# Fitting a nanobody to a NifU-like domain

How does a binder grip a surface where acidic, basic and greasy side chains lie side by side? Burying the greasy ones is rewarding, but burying a charge without a partner is costly. That is the problem posed by our target, the NIF system FeS cluster assembly NifU N-terminal domain-containing protein from the Microgenomates group.

The target sequence: MSDDLYREEILEHYKHPHNFGELSKATVTVREANASCGDLIELQLLVRSGTIVKAKFKGVGCALSLATASILTDDIQGKTVGEALRFDEQQVIALLGTEVSPMRRKCVLLPLRALDKALEKISK

The starting nanobody: QVQLQESGGGLVQAGGSLRLSCAASGTIRYIHIYGWYRQAPGKEREFVAAIFRDGYTMYADSVKGRFTISRDNAKNTVYLQMNSLKPEDTAVYYCAVVARLAGTDVFGPYWGQGTQVTVSS

The two are predicted to dock like this:
């Protein structure tokens, strides 16, 4: 049996994702996809005075990518753009609280790639 | 709740064309994302194409220039026009949608049951 066991919290975020939806007045909207794992995400941020006040996402994908997007969007609300720009793969994995196999890293990285793209657009 | 009905699959010779359709039914105000995915035997399901509410499209590199996604929002229907088909396009093709339902709720993804596409040489 592979080591794809997930904590109950991850399964709950997949089944009942936080922040799933749309923002009517987003500062930025970005879209990313992983063709090889079939994941697709649209991420929207509302930024006011350098702070991420709201985050919403929509997507189609595996349980891990959707759960990661749910957890990440919870964590970044209230952070400054500068703070959120410092997020990396290690921090995302720490938020998940479980090991991520090499085959599953692309699922975890997709929401982070979307976040990075969104923050780059805001910073420029 | 959303139900998806796929059609248009079948057997076609290499170089040929097929058009897939997927109609979404249920209490839908509008579809945010329509997507096509495929899964060949022994492989993971892979992204093929998507179209967003604002008309933005995305395609897998393996199908760019050959496949075209389109939609008819009045019918809650997405299409995949597949031209210049190759044997490696053989797979079960799935549609998926993310939809705004009654009230302010957005739900998904909802998945179809799949339609077989077989490309013979």
């Amino acid at each position: 049996m592979s080591d794809d066991l997930y904590r109950e919290e991850i399964l709950e975020h997949y089944k009942h994702p936080h922040n799933f939806g749309e923002l009517s007045k987003a500062t930025v909207t970005v879209r990313e996809a992983n063709a090889s794992c079939g994941d697709l995400i649209e991420l929207q941020l509302l930024v006011r005075s350098g702070t991420i006040v709201k985050a919403k996402f929509k997507g189609v994908g595996c349980a891990l990518s959707l759960a990661t997007a749910s957890i990440l969007t919870d964590d970044i609300q209230g952070k400054t753009v500068g703070e959120a720009l410092r997020f990396d793969e290690q921090q995302v994995i720490a938020l998940l609280g479980t090991e991520v196999s090499p085959m599953r890293r692309k699922c975890v990285l997709l929401p982070l790639r979307a976040l990075d793209k969104a923050l780059e657009k805001i910073s420029k | 709740q959303v139900q998806l009905q796929e059609s248009g699959g079948g057997l076609v010779q290499a170089g040929g064309s097929l058009r897939l359709s997927c109609a979404a039914s249920g209490t839908i105000r509008y579809i945010h994302i329509y997507g096509w995915y495929r899964q060949a035997p022994g492989k993971e399901r892979e992204f093929v194409a998507a179209i967003f509410r604002d008309g933005y499209t995305m395609y897998a590199d393996s199908v760019k220039g050959r496949f075209t996604i389109s939609r008819d929002n009045a019918k809650n229907t997405v299409y995949l026009q597949m031209n210049s088909l190759k044997p490696e396009d053989t797979a079960v093709y799935y549609c998926a949608v993310v939809a705004r339902l009654a009230g302010t709720d957005v739900f998904g993804p909802y998945w179809g049951q799949g339609t077989q596409v077989t490309v013979s040489s």

Every structure and every change in binding here comes from computation, not experiment. Numbering runs sequentially along each chain, with no antibody scheme. Each round mutates the template, meaning the best design so far. Residues belong to the nanobody unless marked as the target's.

## Round 1: Phe52→Tyr + Arg100→Ile + Gly108→Ala

Phe52, in CDR2, rests against target Arg31, Leu40 and Glu42. In CDR3, Arg100 grazes target Glu22 and Gly108 grazes target Phe20. Is this variant a predicted upgrade for binding?

Result: No, it's a predicted downgrade, and the template stays.

Tyr52 keeps target Arg31 and Glu42 but loses Leu40. Ile100 finds no steady partner, and Ala108 still only grazes. Perhaps the added hydroxyl shifts the ring off its greasy support, though the other mutations may contribute.

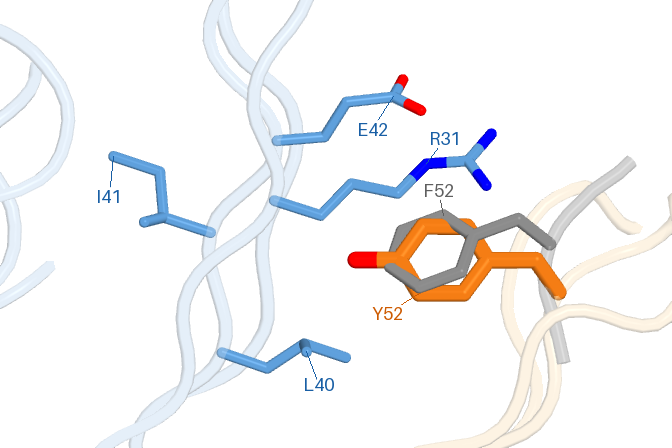
Phe52→Tyr beside target Arg31, Leu40, Ile41 and Glu42, with the old side chain gray, the new one orange and target residues blue. Each close-up shows one of several predicted models, with close polar atoms joined by dashes; the text goes by what most predictions agree on, which may be fewer bonds.

## Round 2: Ile33→Lys + Tyr56→Arg + Phe107→Val

Ile33 (CDR1) leans on target Lys58, Tyr56 (CDR2) lies against target Arg31, and Phe107 (CDR3) brushes target Phe20. Could these mutations weaken the interaction?

Result: Yes, they likely weaken it greatly.

No reliable binding geometry emerges. Both new positive charges would face positive target residues, so repulsion is a reasonable suspect.

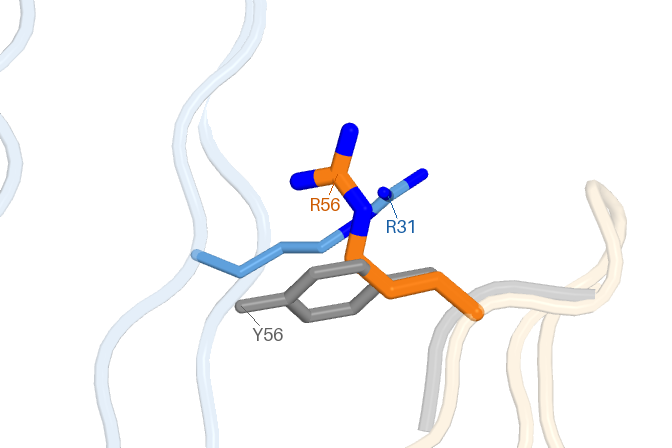
Tyr56→Arg near target Arg31, overlaid on the template's pose.

## Round 3: Tyr30→Trp + Phe52→Asn

Tyr30, in CDR1, just reaches target Glu22, while Phe52 covers target Arg31, Leu40 and Glu42. Do these mutations make a better or a worse binder?

Result: A much worse binder, by prediction.

The complex cannot be modelled with confidence. A small polar amide probably cannot replace a ring spread over leucine and the carbon stems of charged side chains.

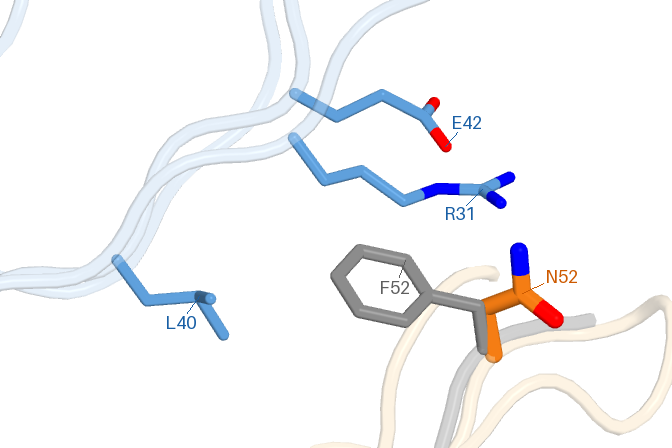
Phe52→Asn overlaid on the template's pose, with target Arg31, Leu40 and Glu42.

## Round 4: Phe52→Asp + Val106→Ile

Phe52 sits between opposite charges, target Arg31 and Glu42. Val106, in CDR3, meets target Phe20 and Gly21. Which direction does the predicted affinity move?

Result: Sharply downward.

The nanobody's placement becomes uncertain. Aspartate might pair with the arginine, but it would also approach the glutamate and uncover target Leu40. The bulkier Ile106 cannot be judged separately.

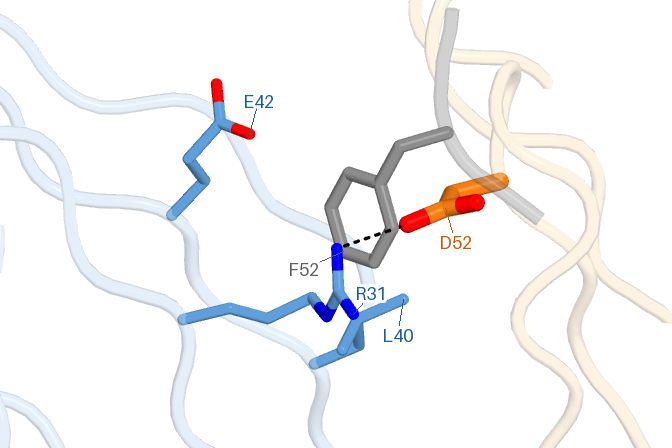
Phe52→Asp among target Arg31, Leu40 and Glu42.

## Round 5: Ile31→Val + His32→Tyr

In CDR1, Ile31 has no steady target contact. His32 hydrogen-bonds to target Glu22 and touches target Lys58. What is the net effect on binding?

Result: A predicted net gain, so this becomes the template.

Tyr32 lies against target Gly21, Glu22 and Lys58, without the old hydrogen bond, while Val31 stays out of contact. Elsewhere, Ile33 reaches target Gly59, framework Tyr37 hydrogen-bonds to the backbone of target Gly38, and Arg53 forms a salt bridge with target Glu22. The broader ring may seat the loop better, although Val31 could also help shape it.

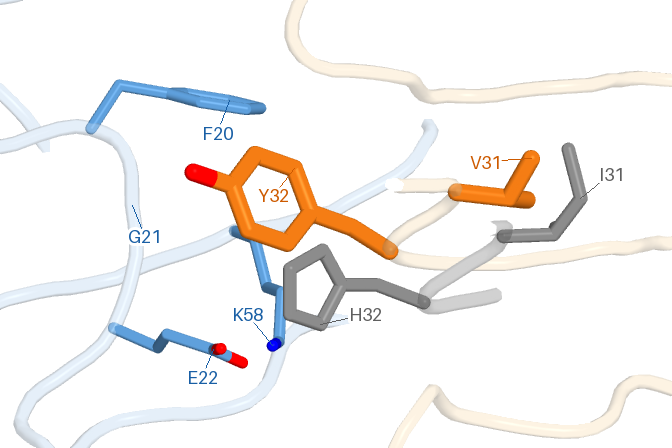
His32→Tyr and Ile31→Val, with target Phe20, Gly21, Glu22 and Lys58.

## Round 6: Arg53→Leu + Arg100→Gly + Asp105→Ser

Arg53, in CDR2, holds that salt bridge to target Glu22. Arg100 and Asp105, in CDR3, have no steady partners. Would this variant be preferred for engaging the target?

Result: Yes, it is predicted to bind better and takes over as the template.

None of the new residues holds a target contact. Val98 gains target Lys58 and Val106 gains target Gly21, while Ile33 loses target Gly59. These shifts do not fully explain the gain. CDR3 may settle better, and the salt bridge appears dispensable, perhaps because water competes for exposed charges.

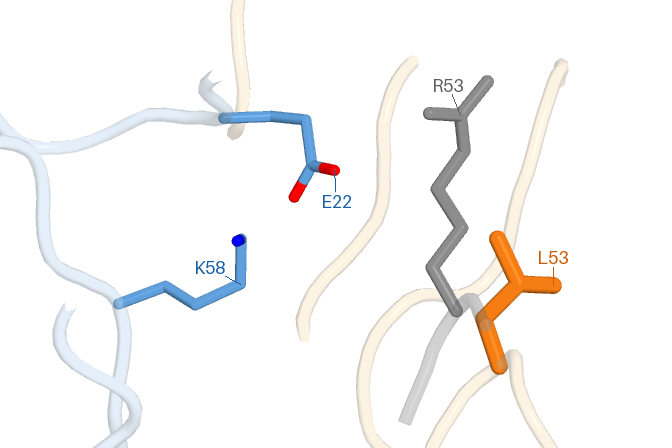
Arg53→Leu near target Glu22 and Lys58.

## Round 7: Ile33→Pro + Ala50→Gly

Ile33 touches target Lys58, and Ala50, in CDR2, lightly meets target Leu40. Is this pair an upgrade for binding?

Result: No, it's a large predicted downgrade.

No dependable pose is found. Proline removes a backbone hydrogen-bond donor and glycine adds flexibility, so either could unsettle the binding face.

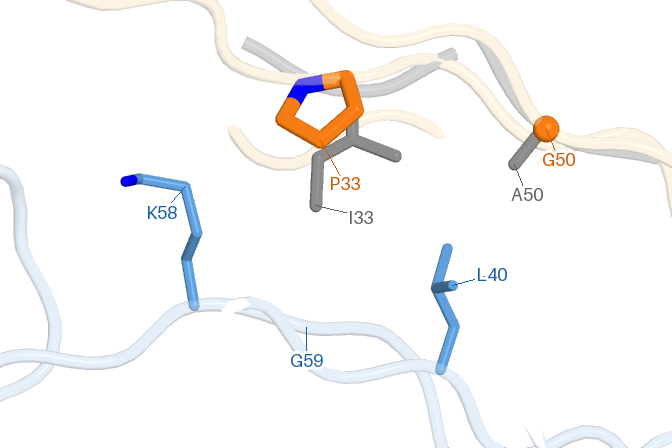
Ile33→Pro and Ala50→Gly overlaid on the template's pose, with target Leu40, Lys58 and Gly59.

## Round 8: Ile33→Trp + Pro109→Met

Ile33 lies along target Lys58, and Pro109, in CDR3, rests on target Val60. Could these larger side chains weaken the interaction?

Result: Yes, a severe weakening is expected.

The model offers no convincing arrangement. Tryptophan may crowd the target's strand, and losing proline may loosen CDR3.

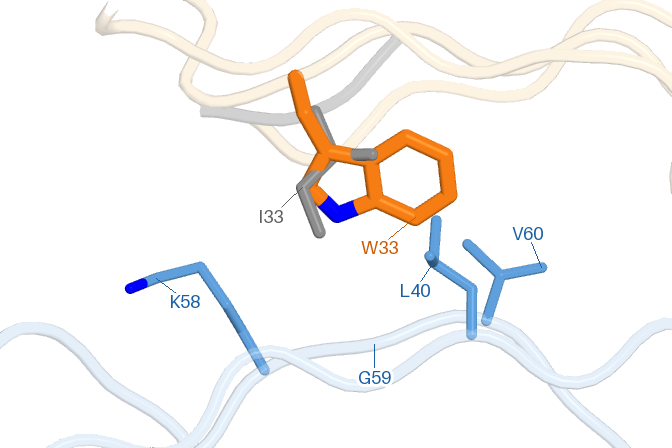
Ile33→Trp overlaid on the template's pose, with target Leu40, Lys58, Gly59 and Val60.

## Round 9: Ile33→Val + Phe52→Trp + Val98→Pro

Ile33 and the CDR3 residue Val98 both touch target Lys58, with Val98 also meeting target Phe20. Phe52 spans target Arg31, Leu40 and Glu42. Is this binder better or worse?

Result: Far worse, as computed.

There is no trustworthy complex to inspect. All three replacements are nonpolar, so shape is the likelier problem: a shorter branch, a larger ring or a proline at the base of CDR3.

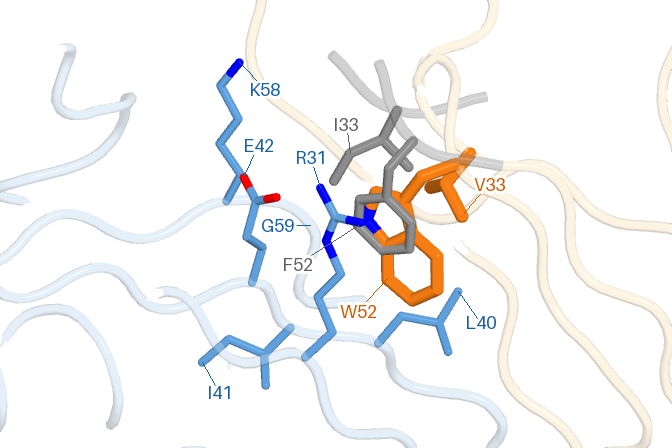
Phe52→Trp and Ile33→Val, with target Arg31, Leu40, Glu42 and Lys58.

## Round 10: Asp54→Tyr + Tyr56→Glu + Pro109→Asn

Asp54, in CDR2, forms a salt bridge with target Arg31, which Tyr56 also touches. Pro109 covers target Val60. Which way does the modelled affinity move?

Result: Steeply downward.

The pose is left unresolved. An acid at 56 may not substitute for the one at 54, and asparagine is probably a poor partner for valine.

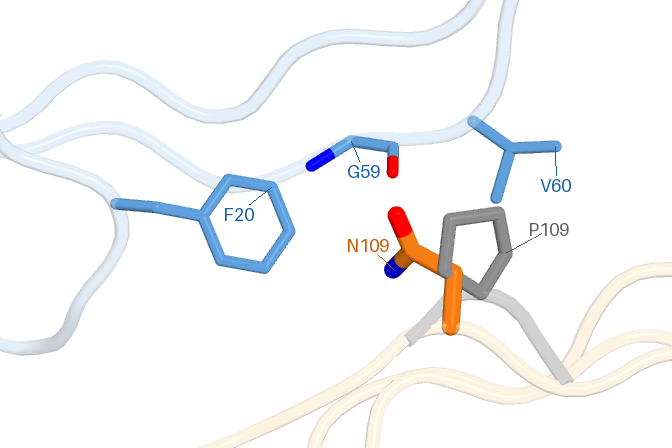
Pro109→Asn overlaid on the template's pose, with target Phe20, Gly59 and Val60.

## Round 11: Phe52→Tyr + Asp54→Ala + Gly108→Val

Phe52 and Asp54 both engage target Arg31, by ring contact and by charge respectively. Gly108 skims target Phe20. What is the net effect on binding?

Result: A heavy predicted loss.

Tyr52 retained a pose in round 1, but this variant has no credible one. Removing the salt bridge or forcing valine into a glycine position could make the difference, though the template has also changed.

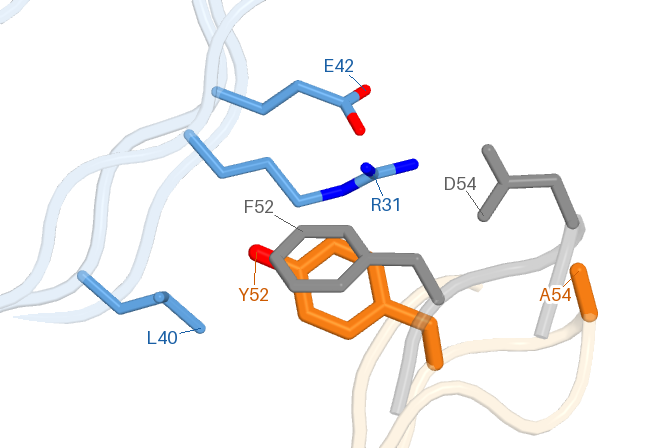
Phe52→Tyr and Asp54→Ala beside target Arg31, Leu40 and Glu42.

## Round 12: Ala50→Gly + Phe52→Leu + Tyr56→Arg

Ala50 brushes target Leu40, Phe52 covers target Arg31, Leu40 and Glu42, and Tyr56 flanks that same arginine. Would this variant be preferred over the template?

Result: No, the template is predicted to bind far better.

Gly50 still brushes target Leu40, Leu52 keeps only target Arg31, and Arg56 merely skims target Arg31 and Glu32. Met58 also loses those last two, and Tyr37 its side-on contact with target Gly38. CDR2 seems to loosen its hold, and new contacts from Tyr32 and Ile33 apparently cannot compensate.

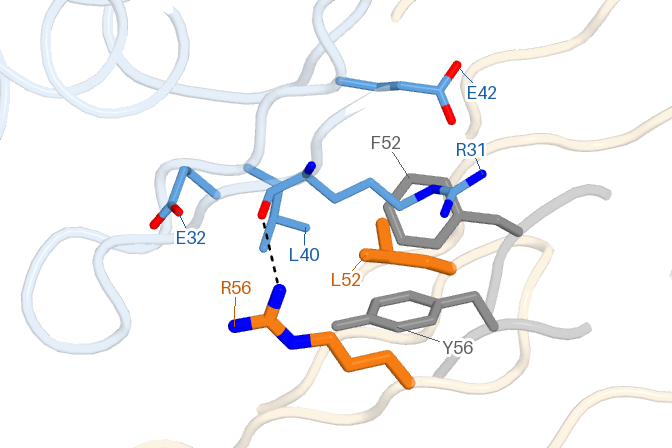
Phe52→Leu and Tyr56→Arg, with target Arg31, Glu32, Leu40 and Glu42.

## Round 13: Phe52→Ala + Tyr56→Arg

Both original rings lie against target Arg31, and Phe52 extends to target Leu40 and Glu42. Is this an upgrade for binding?

Result: No, the prediction is a major downgrade.

The nanobody finds no clear footing. Alanine would leave a gap, and Arg56 would again face a like charge.

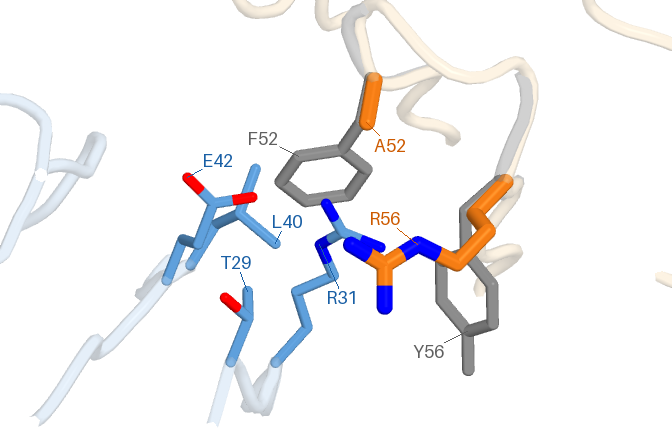
Tyr56→Arg and Phe52→Ala overlaid on the template's pose, with target Thr29, Arg31, Leu40 and Glu42.

## Round 14: Met58→Leu + Val98→Pro + Gly108→Asn

Met58, in CDR2, stretches across target Arg31, Glu32 and Leu40. Val98 meets target Phe20 and Lys58, and Gly108 grazes that phenylalanine. Could this set weaken the interaction?

Result: Yes, it probably weakens it drastically.

As with the previous Pro98 variant, no reliable pose appears. A distorted CDR3 is plausible, so this tells us little about Leu58 itself.

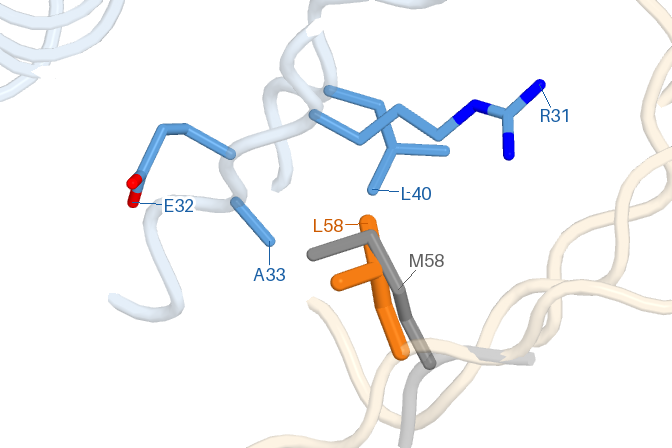
Met58→Leu beside target Arg31, Glu32, Ala33 and Leu40.

## Round 15: Phe52→Pro + Gly108→Asp

Phe52 lies across target Arg31, Leu40 and Glu42, while Gly108 sits at the edge of target Phe20. Better binder or worse?

Result: A much worse one is predicted.

The binding mode is uncertain. Proline removes the aromatic surface and constrains CDR2, while aspartate would bring a charge near a greasy ring.

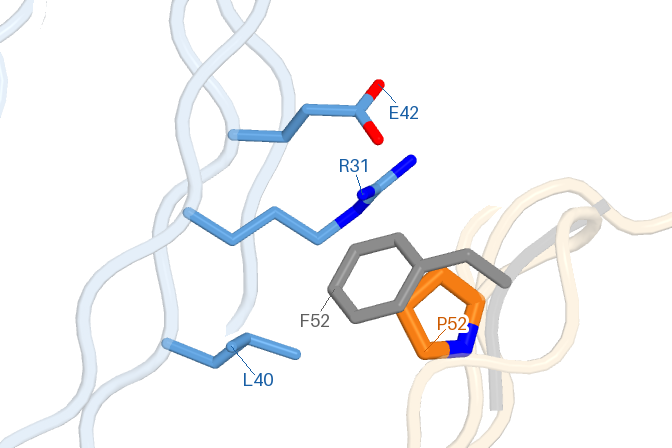
Phe52→Pro among target Arg31, Leu40 and Glu42.

## Round 16: Tyr32→Asp + Ile33→Leu

Tyr32 rests on target Glu22 and Lys58, and Ile33 shares that lysine. Which direction does the computed affinity move?

Result: Downward, by a wide margin.

Asp32 forms a salt bridge with target Lys58 but also sits close to negative target Glu22. Leu33 contacts target Leu40 instead of the lysine, which Val98 loses too. Repulsion and disturbed packing probably outweigh the new ion pair.

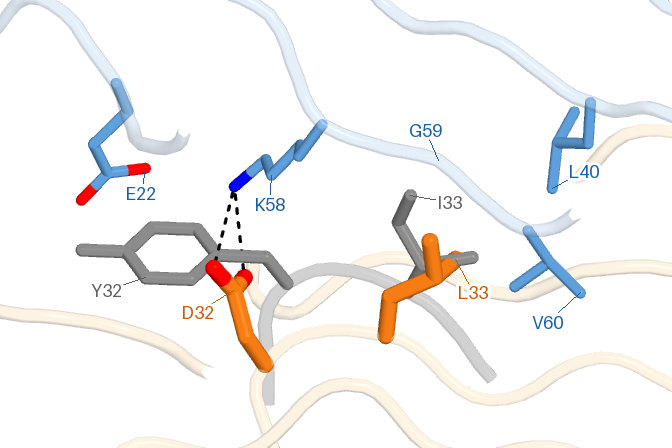
Tyr32→Asp and Ile33→Leu, with target Glu22, Leu40, Lys58 and Val60.

## Round 17: Tyr56→Gln + Met58→Phe

Tyr56 touches target Arg31, and Met58 reaches target Arg31, Glu32 and Leu40. What is the net effect on binding?

Result: A net gain is predicted, and the variant becomes the template.

Gln56 keeps target Arg31, and Phe58 covers target Arg31, Glu32 and Ala33. Framework Phe47 picks up target Leu40, Phe52 trades that leucine for target Ile41, and Ile33 regains target Gly59, while Tyr37 loses target Val60. A flat ring may suit this strand, with neutral glutamine leaving it room, but the two effects cannot be separated.

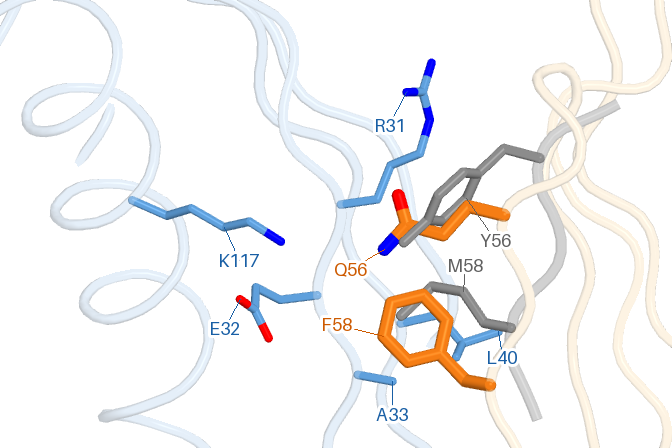
Met58→Phe and Tyr56→Gln, with target Arg31, Glu32, Ala33 and Leu40.

## What does this target want?

The best design combines the mutations of rounds 5, 6 and 17. It has a confidently modelled interface and is predicted to bind far better than the start.

Its sequence: QVQLQESGGGLVQAGGSLRLSCAASGTIRYVYIYGWYRQAPGKEREFVAAIFLDGQTFYADSVKGRFTISRDNAKNTVYLQMNSLKPEDTAVYYCAVVAGLAGTSVFGPYWGQGTQVTVSS

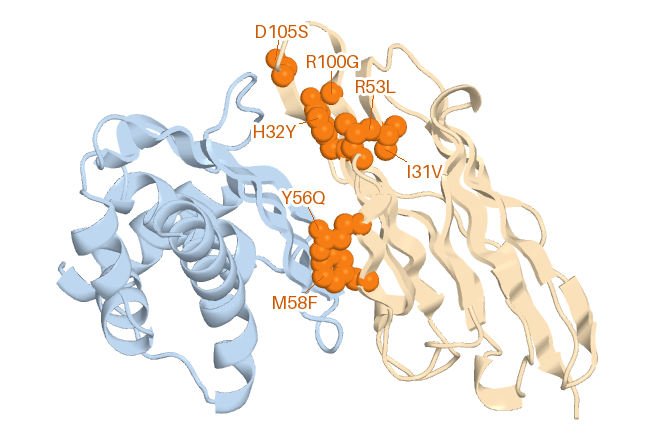
The whole final complex, target pale blue and binder pale orange, with side chains that differ from the start as orange spheres.

Because mutations always came in groups, each positional preference is an inference. Around target Arg31, the predictions favor phenylalanine at 52 and 58, aspartate at 54 for the salt bridge, and neutral glutamine at 56. Between target Glu22 and Lys58, they favor an uncharged ring, Tyr32, with Ile33 beside it.

Compact nonpolar residues complete the predicted grip: Val98 on target Lys58, Val106 on target Phe20 and Gly21, Pro109 on target Val60, and Ala50 on target Leu40. The framework contributes too, with Phe47 against that leucine and Tyr37 bonded to the backbone of target Gly38. Positions 53, 100 and 105 seem to need no charge.

The predictions argue against replacing Phe52 or Ile33, even conservatively, and against new prolines or a side chain at Gly108. They also disfavor a charge at 32 or 56, where a like charge on the target lies close by.